Mutating an antibody Fv against a Vibrio tail fiber assembly protein

The target is a tail fiber assembly protein from Vibrio, or possibly one domain of it: MLVSFKCNNIQYVNIPVEQLDNFELTDLEKNSIIKEAEWRDTKKERDALLFQCDWTQMPDAQLDEAKKIEFLTYRQDLRDIPQTYSNPGDVVWPIKPTI

The starting Fv, numbered sequentially along each chain: VH: EVQLVESGGGLIQPGGSLRLSCVVSGFTVENRILSWIRQAPGKGLEWVSVIYNSSITKYADSVKGRFTISRDSSQNTLYLQMNSLRAEDTAVYYCARKFMSRFAWGQGTLVTVSS VL: DIQMTQSPSPLSASVGDRVTITCQASQDIGKNLNWYQQKPGKAPKLLIHDASNLQAGVPSRFSGSGSGTDFTFTISSLQPEDIATYYCQQRSPYSFTFGGGTKVEIK

Predicted complex (target, then binder):
């Protein structure tokens, strides 16, 4: 995992997380940097899952009302992840509906 | 912070109509899954209705054809239009927002249907 | 609508007792089941979501288990503040129906 952060007024970009102990950072600052990067990766996975089922939202998608509701619920659950969990490590991913 | 505040409850005669409001804050009423749930005095919780972020709606069998769930983005408000009211519709009505497997609840508004 | 059968309907127990409440769904709901606590004059409070996941800030004496149609809610050691009515709720995408409730009282 790569992290980006500011330390001593210098912006560091794409630093391997295992190198973070080489910087003048408190444990709280290191934990915050890691948590921010984990949320970025979690939101990236969420966006990929949304993209895979974007077709279900098209007006001419071949879905009955029950399947439309299932995908609407799944997609809204995905969008709600950052507001539902304090820690990205605690995320329980919703199960994708079957066709 | 998420808050939901119900209003519009009161005393109404059987056959009458009433519209409940749920003003929300900490989120917009659009693109959310929102529900009404009721509880008759001394009785259990009963799910009433849901509106999805596509505006598809579902209703409990006990209210289907009489109640209509809707929302207004400009007022950030969820509504329940209740028509052809019956004594068995007497309850505290709660609005709720779905967060994945969780719900955020309002404090409720009392509807009494009595002659 | 999915029917939820909850038992026992009333329950009396002593402080420190293990309390068990069961809920049965009329069809397979997987783990889509929540448990709520409700005290008089208050909105329901979520205790357990997805059958077994404890809500943040809820004491560890509360637990849940089960999947499919048969679910169990347990208070390992009943406290005076746990006097309330407890409800299960199924949470399929289509509806959110509740069990009949269990009123827990101190003997």

Every structure and binding effect described here is predicted by computation, and none has been measured.

Round 1. Heavy-chain Asn31Asp/Asn53Ser with light-chain Asn32Lys, set against the starting parent sequence, is a predicted tie. Heavy-chain Asn53 hydrogen-bonds to target Gln76, whereas serine only grazes that area. Meanwhile, heavy-chain position 31 goes from brushing Gln76 to making a backbone hydrogen bond with it, so one bond may offset the other. Light-chain position 32 makes no lasting contact either way. The mutations are not kept.

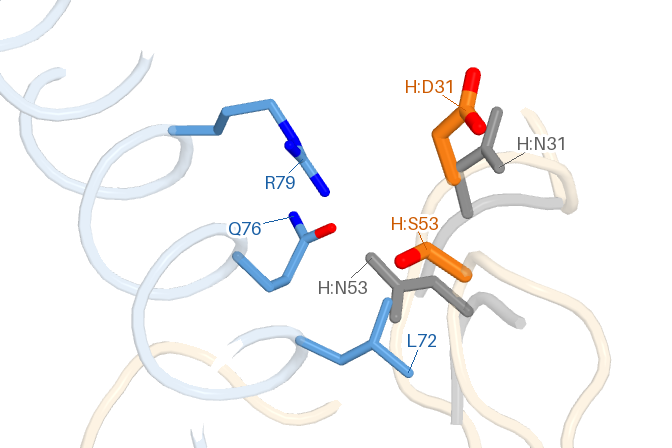
Heavy-chain Asn31Asp/Asn53Ser near target Leu72, Gln76 and Arg79, with old side chains gray, new ones orange and target residues blue. In every panel, a dashed line is a polar contact in that particular model; some don't hold up in repeat predictions, and the text doesn't count them.

Round 2. The binder with heavy-chain Ile56Trp/Arg102Tyr and light-chain Tyr94Glu is predicted to fall far short of the parent sequence. In the parent, heavy-chain Ile56 rests on target Ile69, heavy-chain Arg102 on target Thr84, and light-chain Tyr94 on target Ala66, Ile69 and Glu70, with a hydrogen bond to the last. The variant cannot be placed reliably, so crowding by tryptophan and repulsion between glutamates are only possibilities.

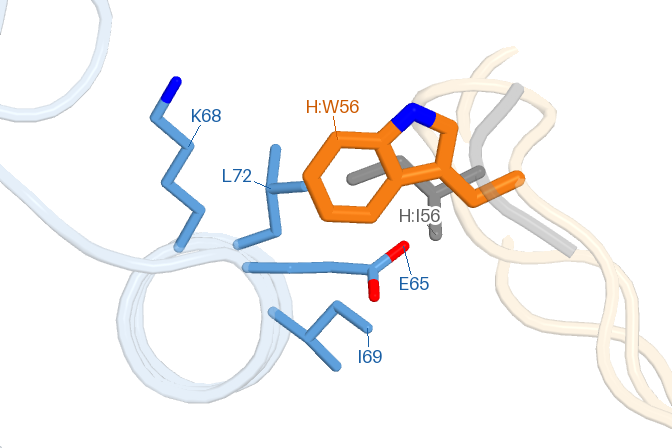
Heavy-chain Ile56Trp beside target Glu65, Lys68, Ile69 and Leu72.

Round 3. Under heavy-chain Lys58Leu/Ser101Gly, predicted binding is severely impaired. Heavy-chain Lys58 only skims target Glu65 and Ile69, and Ser101 in the same chain has no consistent partner. Losing a positive charge near a glutamate or loosening CDR-H3 with glycine could matter, but the variant's position is uncertain, and these faint contacts do not explain so large a drop.

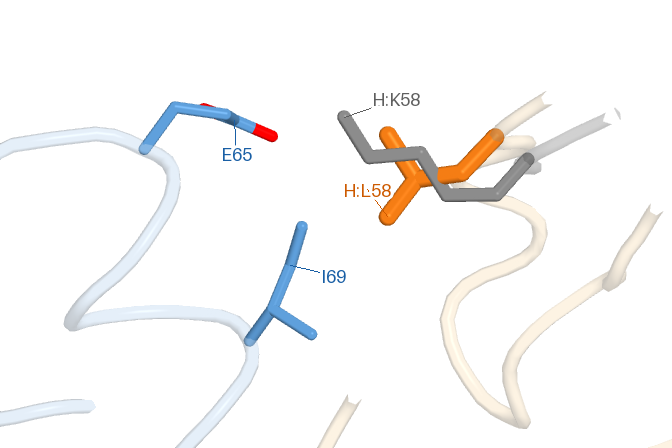
Heavy-chain Lys58Leu with target Glu65 and Ile69.

Round 4. Heavy-chain Ser54Thr with light-chain Pro93Tyr/Tyr94Phe versus the parent sequence gives a large predicted advantage to the parent. There, heavy-chain Ser54 lies against target Leu72, and light-chain Pro93 against target Glu70 and Thr73. Phenylalanine lacks the tyrosine hydroxyl that can bond to Glu70, and replacing proline may reshape CDR-L3, though no dependable model of the complex emerges to test either idea.

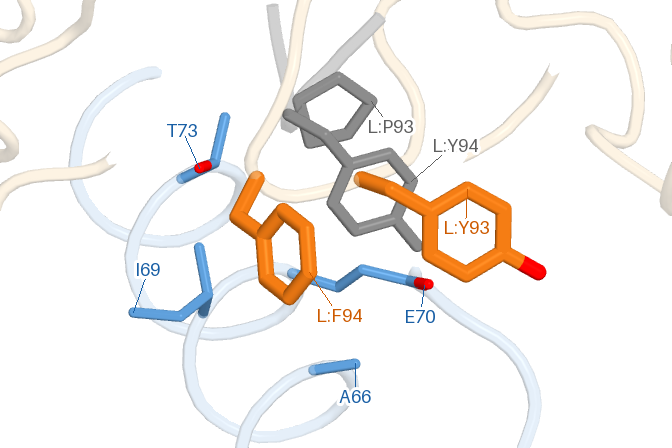
Light-chain Pro93Tyr/Tyr94Phe beside target Ala66, Ile69, Glu70 and Thr73.

Round 5. The binder with heavy-chain Arg32Val and light-chain Tyr94Val is expected to roughly match the parent sequence. Heavy-chain position 32 brushes target Gln76 before and after. Light-chain Val94 keeps hydrophobic contact with target Ile69 but gives up Ala66 and Glu70, including the hydrogen bond, and light-chain Pro93 leaves target Thr73. The contacts do not explain why these losses cost so little. The parent stays.

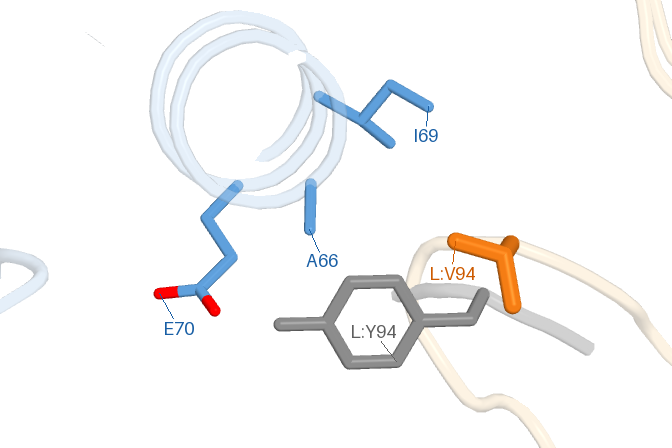
Light-chain Tyr94Val with target Ala66, Ile69 and Glu70.

Round 6. With heavy-chain Ile33Val/Ile56Arg/Met100Tyr, computed binding is much weaker. In the parent's heavy chain, Ile33 meets target Thr73 and Gln76, Ile56 meets target Ile69, and Met100 nestles among target Asp77, Asp80, Ile81, Thr84 and Tyr85. A rigid ring may fit poorly where flexible methionine can bend, but with simultaneous mutations and no trustworthy placement, the cause remains open.

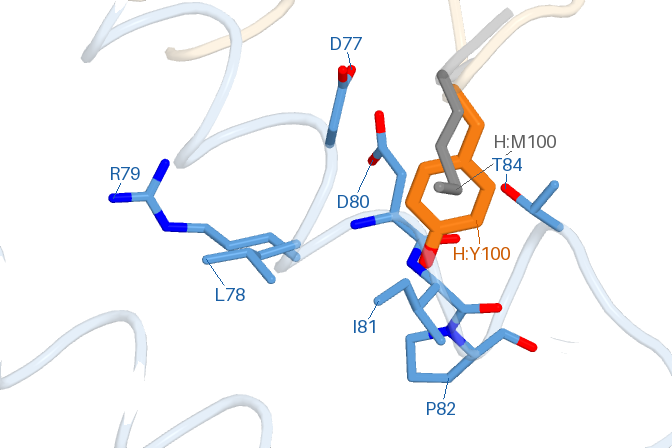
Heavy-chain Met100Tyr, overlaid on the parent's pose, with nearby target residues including Asp77, Asp80, Ile81 and Thr84.

Round 7. Comparing heavy-chain Glu30Ser/Arg32Tyr with the parent sequence, the prediction strongly favors the parent. Heavy-chain Glu30 has no stable contact, and heavy-chain Arg32 only just reaches target Gln76. Both mutations remove a charge from CDR-H1, but the variant has no well-defined binding position, and the old contacts leave the result unexplained.

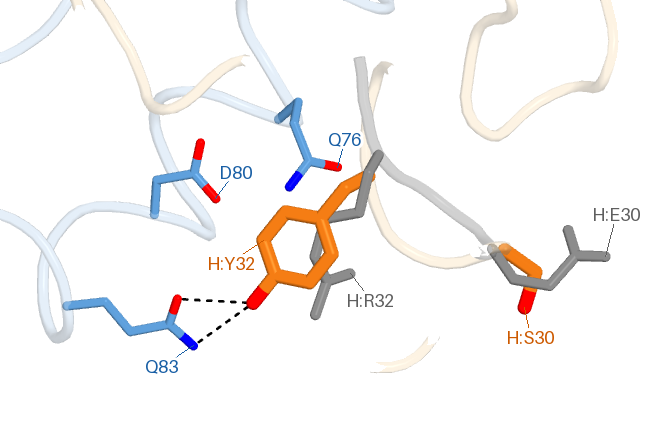
Heavy-chain Glu30Ser/Arg32Tyr near target Gln76, Asp80 and Gln83.

Round 8. The binder with heavy-chain Lys58Phe/Phe99Arg and light-chain Tyr94Lys is predicted to underperform the parent sequence by a wide margin. Heavy-chain Lys58 lightly touches target Glu65 and Ile69, as heavy-chain Phe99 does target Asp80, Gln83 and Thr84, while light-chain Tyr94 bonds to target Glu70. New positive charges near these acids look complementary, yet no convincing complex forms in the model, suggesting that charge matching alone is insufficient.

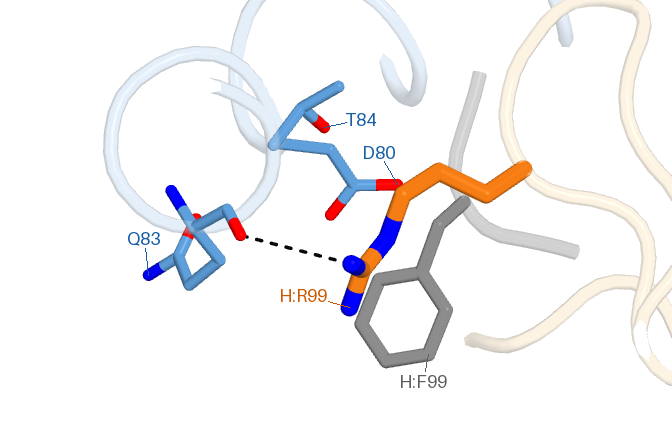
Heavy-chain Phe99Arg beside target Asp80, Gln83 and Thr84.

Round 9. Under heavy-chain Lys98Arg and light-chain Arg91Tyr, predicted binding improves. Heavy-chain Arg98 retains lysine's salt bridge to target Asp77, and its broad guanidinium group may suit that carboxylate better. Light-chain position 91 has no regular target contact in either form, but could contribute indirectly. Elsewhere in the heavy chain, Ile56 gains packing against target Lys68, Asn53 loses its bond to target Gln76, and Ser54 leaves target Leu72. This variant becomes the parent sequence.

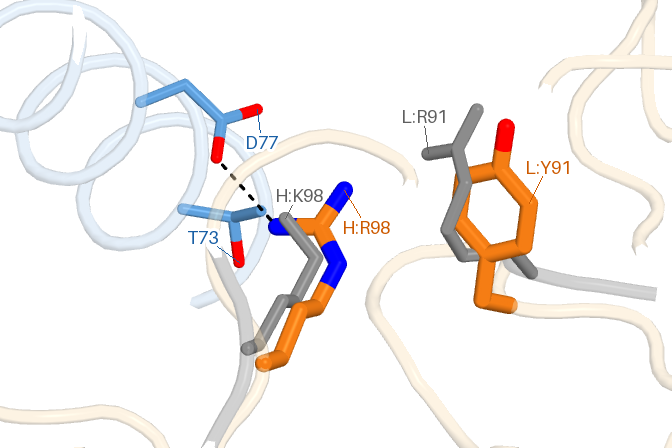
Heavy-chain Lys98Arg and light-chain Arg91Tyr with target Thr73 and Asp77.

Round 10. Heavy-chain Lys58Leu with light-chain Ser92Ala versus the new parent sequence leaves the predicted advantage with the parent. Heavy-chain Lys58 now forms a salt bridge with target Glu65 and lies against Ile69, whereas the shorter, uncharged leucine hardly reaches either. The bridge from heavy-chain Arg98 to target Asp77 also disappears. Light-chain position 92 has no settled contact before or after, so the lost bridges are a plausible cause.

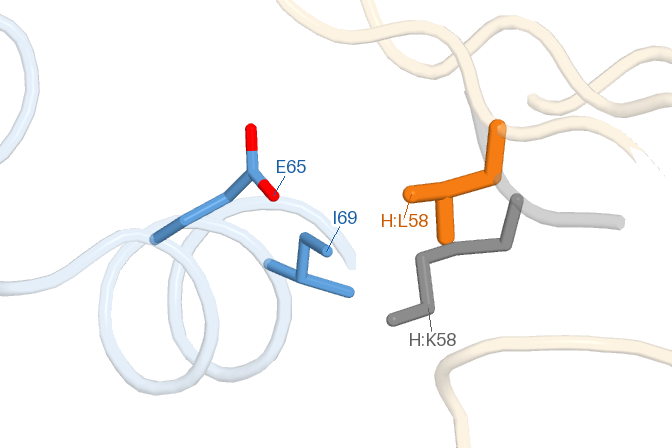
Heavy-chain Lys58Leu next to target Glu65 and Ile69.

Round 11. The binder with light-chain Tyr94Ser/Phe96Trp is computed to bind far less well than the parent sequence. Small, polar serine is unlikely to replace tyrosine's coverage of target Ala66, Ile69 and Glu70. Light-chain Phe96 has no persistent target contact, so a larger ring there might act through loop shape. The variant's placement is too uncertain to confirm either effect.

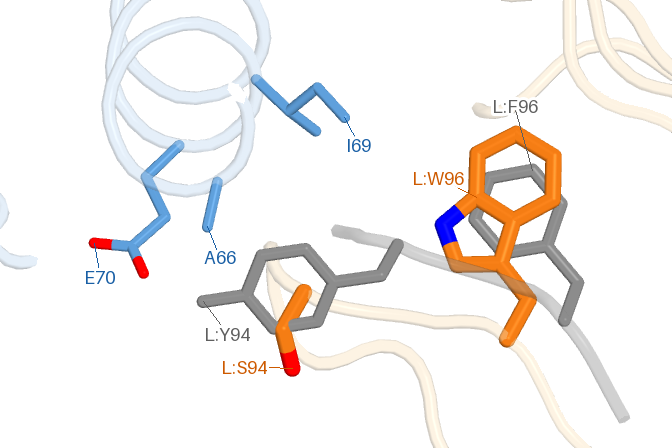
Light-chain Tyr94Ser/Phe96Trp, overlaid on the parent's pose, near target Ala66, Ile69 and Glu70.

Round 12. With heavy-chain Arg32Tyr/Phe99Ile and light-chain Tyr94Ser, modelled binding is greatly impaired. Light-chain Ser94 only grazes target Ile69 and Glu70, losing tyrosine's packing and hydrogen bond, and heavy-chain Ile99 merely brushes target Asp80, where phenylalanine packs. In the heavy chain, Tyr32 and Asn53 gain hydrogen bonds to target Gln83 and Gln76, respectively, and Ser54 returns to target Leu72. However, heavy-chain Ile56 leaves target Lys68, and heavy-chain Lys58 and Arg97 lose their salt bridges to target Glu65 and Asp80. The losses apparently outweigh the gains.

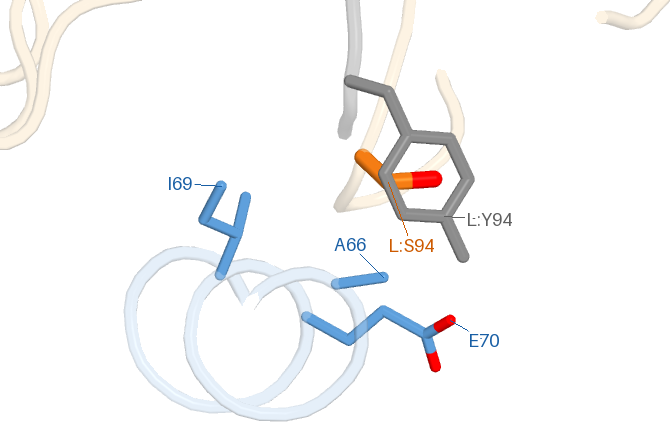
Light-chain Tyr94Ser beside target Ala66, Ile69 and Glu70.

Round 13. Heavy-chain Phe99Tyr/Met100Ile with light-chain Pro93Ser, weighed against the parent sequence, leaves the parent far ahead in predicted binding. All these positions touch the target: heavy-chain Phe99 at Asp80, heavy-chain Met100 around Ile81, and light-chain Pro93 at Thr73. Branched isoleucine may lack methionine's reach, and serine may relax a loop that proline stiffens, but there is no reliable variant complex to inspect.

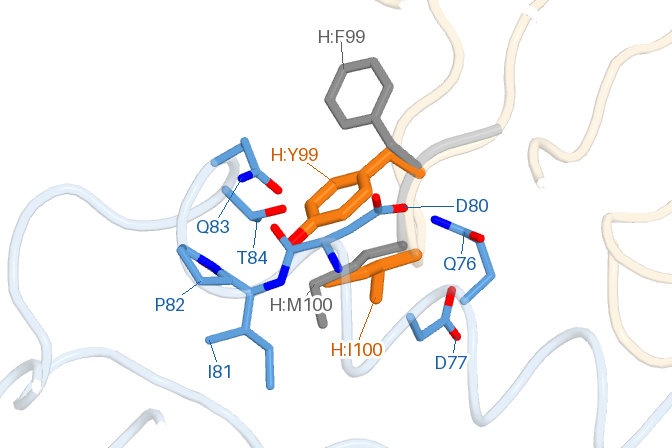
Heavy-chain Phe99Tyr/Met100Ile, overlaid on the parent's pose, with target residues including Asp77, Asp80, Ile81, Gln83 and Thr84.

Round 14. The binder with heavy-chain Ser54Pro/Phe99Ile and light-chain Asn53Thr is predicted to outbind the parent sequence. Heavy-chain Ile99 keeps phenylalanine's contact with target Asp80 and adds packing against Gln83, while the other mutated positions have no sustained target contact before or after. Isoleucine packs less well in round 12, so its fit probably depends on its surroundings, and proline might help by stiffening CDR-H2. No single mutation can take the credit, and all pass into the parent sequence.

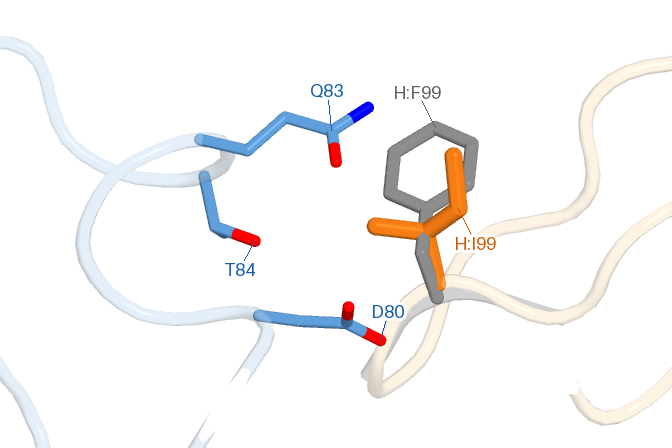
Heavy-chain Phe99Ile with target Asp80, Gln83 and Thr84.

Round 15. Under heavy-chain Arg32Tyr and light-chain Phe96Trp, expected binding is impaired. Where arginine brushes target Gln76, tyrosine packs against and hydrogen-bonds to target Gln83. Light-chain position 96 still has no firm contact. Heavy-chain Asn31 and Asn53 gain bonds to target Gln76, and heavy-chain Ile56 trades target Lys68 for Leu72. As in round 12, the salt bridges from heavy-chain Lys58 and Arg97 vanish, suggesting that Tyr32 shifts the binder at their expense.

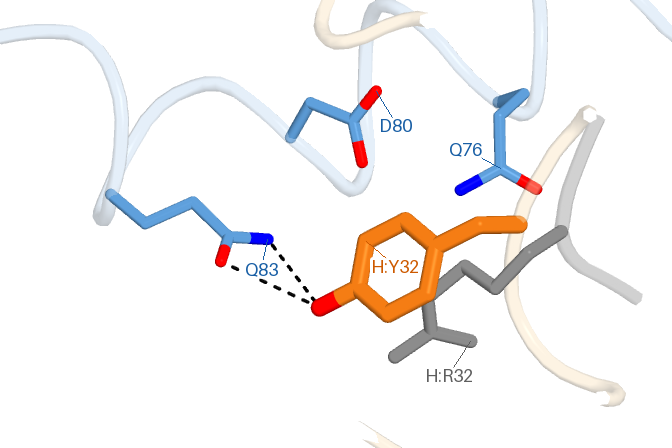
Heavy-chain Arg32Tyr beside target Gln76, Asp80 and Gln83.

Round 16. Heavy-chain Lys58Phe/Ile99Val versus the parent sequence gives the parent a large computed advantage. Phenylalanine cannot reproduce lysine's salt bridge to target Glu65, and valine offers less surface than isoleucine to target Asp80 and Gln83. Either could contribute, although the model cannot settle where this variant sits.

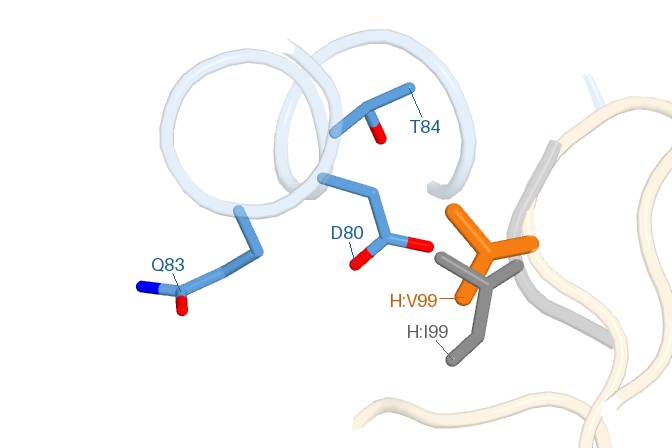
Heavy-chain Ile99Val near target Asp80, Gln83 and Thr84.

Round 17. The binder with heavy-chain Asn31Asp and light-chain Pro93Gly is predicted to trail the parent sequence badly. Heavy-chain Asp31 again makes a backbone hydrogen bond to target Gln76, but glycine loses proline's packing against target Glu70 and Thr73. In the heavy chain, Ile56 leaves target Lys68, Lys58 leaves target Ile69, and Arg98 loses its bridge to target Asp77. Since Asn31Asp is part of the tie in round 1, the flexible glycine is the likelier cause. The parent stays.

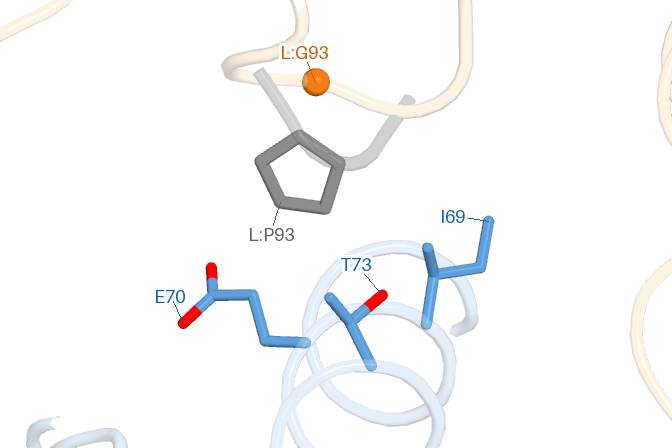
Light-chain Pro93Gly with target Ile69, Glu70 and Thr73.

The best design comes from round 14 and carries heavy-chain Ser54Pro/Lys98Arg/Phe99Ile and light-chain Asn53Thr/Arg91Tyr. It is predicted to bind far better than the start, with moderate confidence in the modelled interface.

Its sequence is: VH: EVQLVESGGGLIQPGGSLRLSCVVSGFTVENRILSWIRQAPGKGLEWVSVIYNPSITKYADSVKGRFTISRDSSQNTLYLQMNSLRAEDTAVYYCARRIMSRFAWGQGTLVTVSS VL: DIQMTQSPSPLSASVGDRVTITCQASQDIGKNLNWYQQKPGKAPKLLIHDASTLQAGVPSRFSGSGSGTDFTFTISSLQPEDIATYYCQQYSPYSFTFGGGTKVEIK

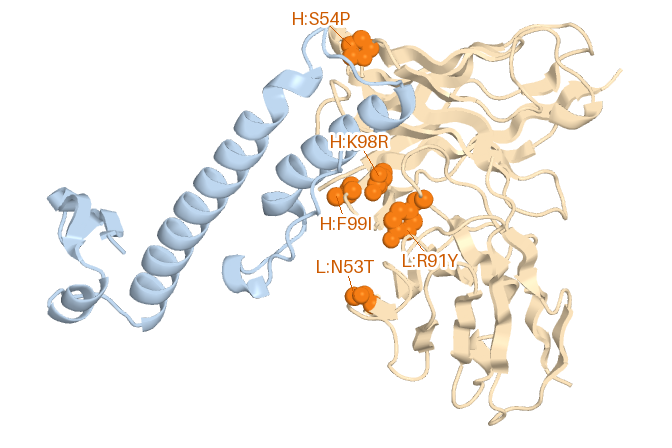
The whole final complex, with the target pale blue, the binder pale orange and side chains that differ from the start as orange spheres.

On this largely helical site, the predictions favor positive side chains that reach the target's acids: heavy-chain Lys58 for Glu65, heavy-chain Arg98 for Asp77, and heavy-chain Arg97 for Asp80, with a further hydrogen bond to target Gln83. They also favor hydrophobic cover around target Ile69, supplied by heavy-chain Tyr52 and Ile56 and light-chain Tyr94, where valine is tolerated in one combination. Heavy-chain Ile33 and the rigid light-chain Pro93 cover target Thr73. Farther along, the preferred design places heavy-chain Ile99 against target Asp80 and Gln83, and the long, flexible heavy-chain Met100 among target Asp77, Asp80, Ile81, Thr84, Tyr85 and Pro94.

The predictions disfavor variants with tyrosine at heavy-chain 32, tryptophan or arginine at heavy-chain 56, a hydrophobic residue at heavy-chain 58, serine or a charge at light-chain 94, or the replacements tried for heavy-chain Met100 and light-chain Pro93. Each comes bundled with other mutations, so these cautions are inferences. Overall, the models favor keeping the salt bridges and close packing over trading them for extra hydrogen bonds to target Gln76 or Gln83.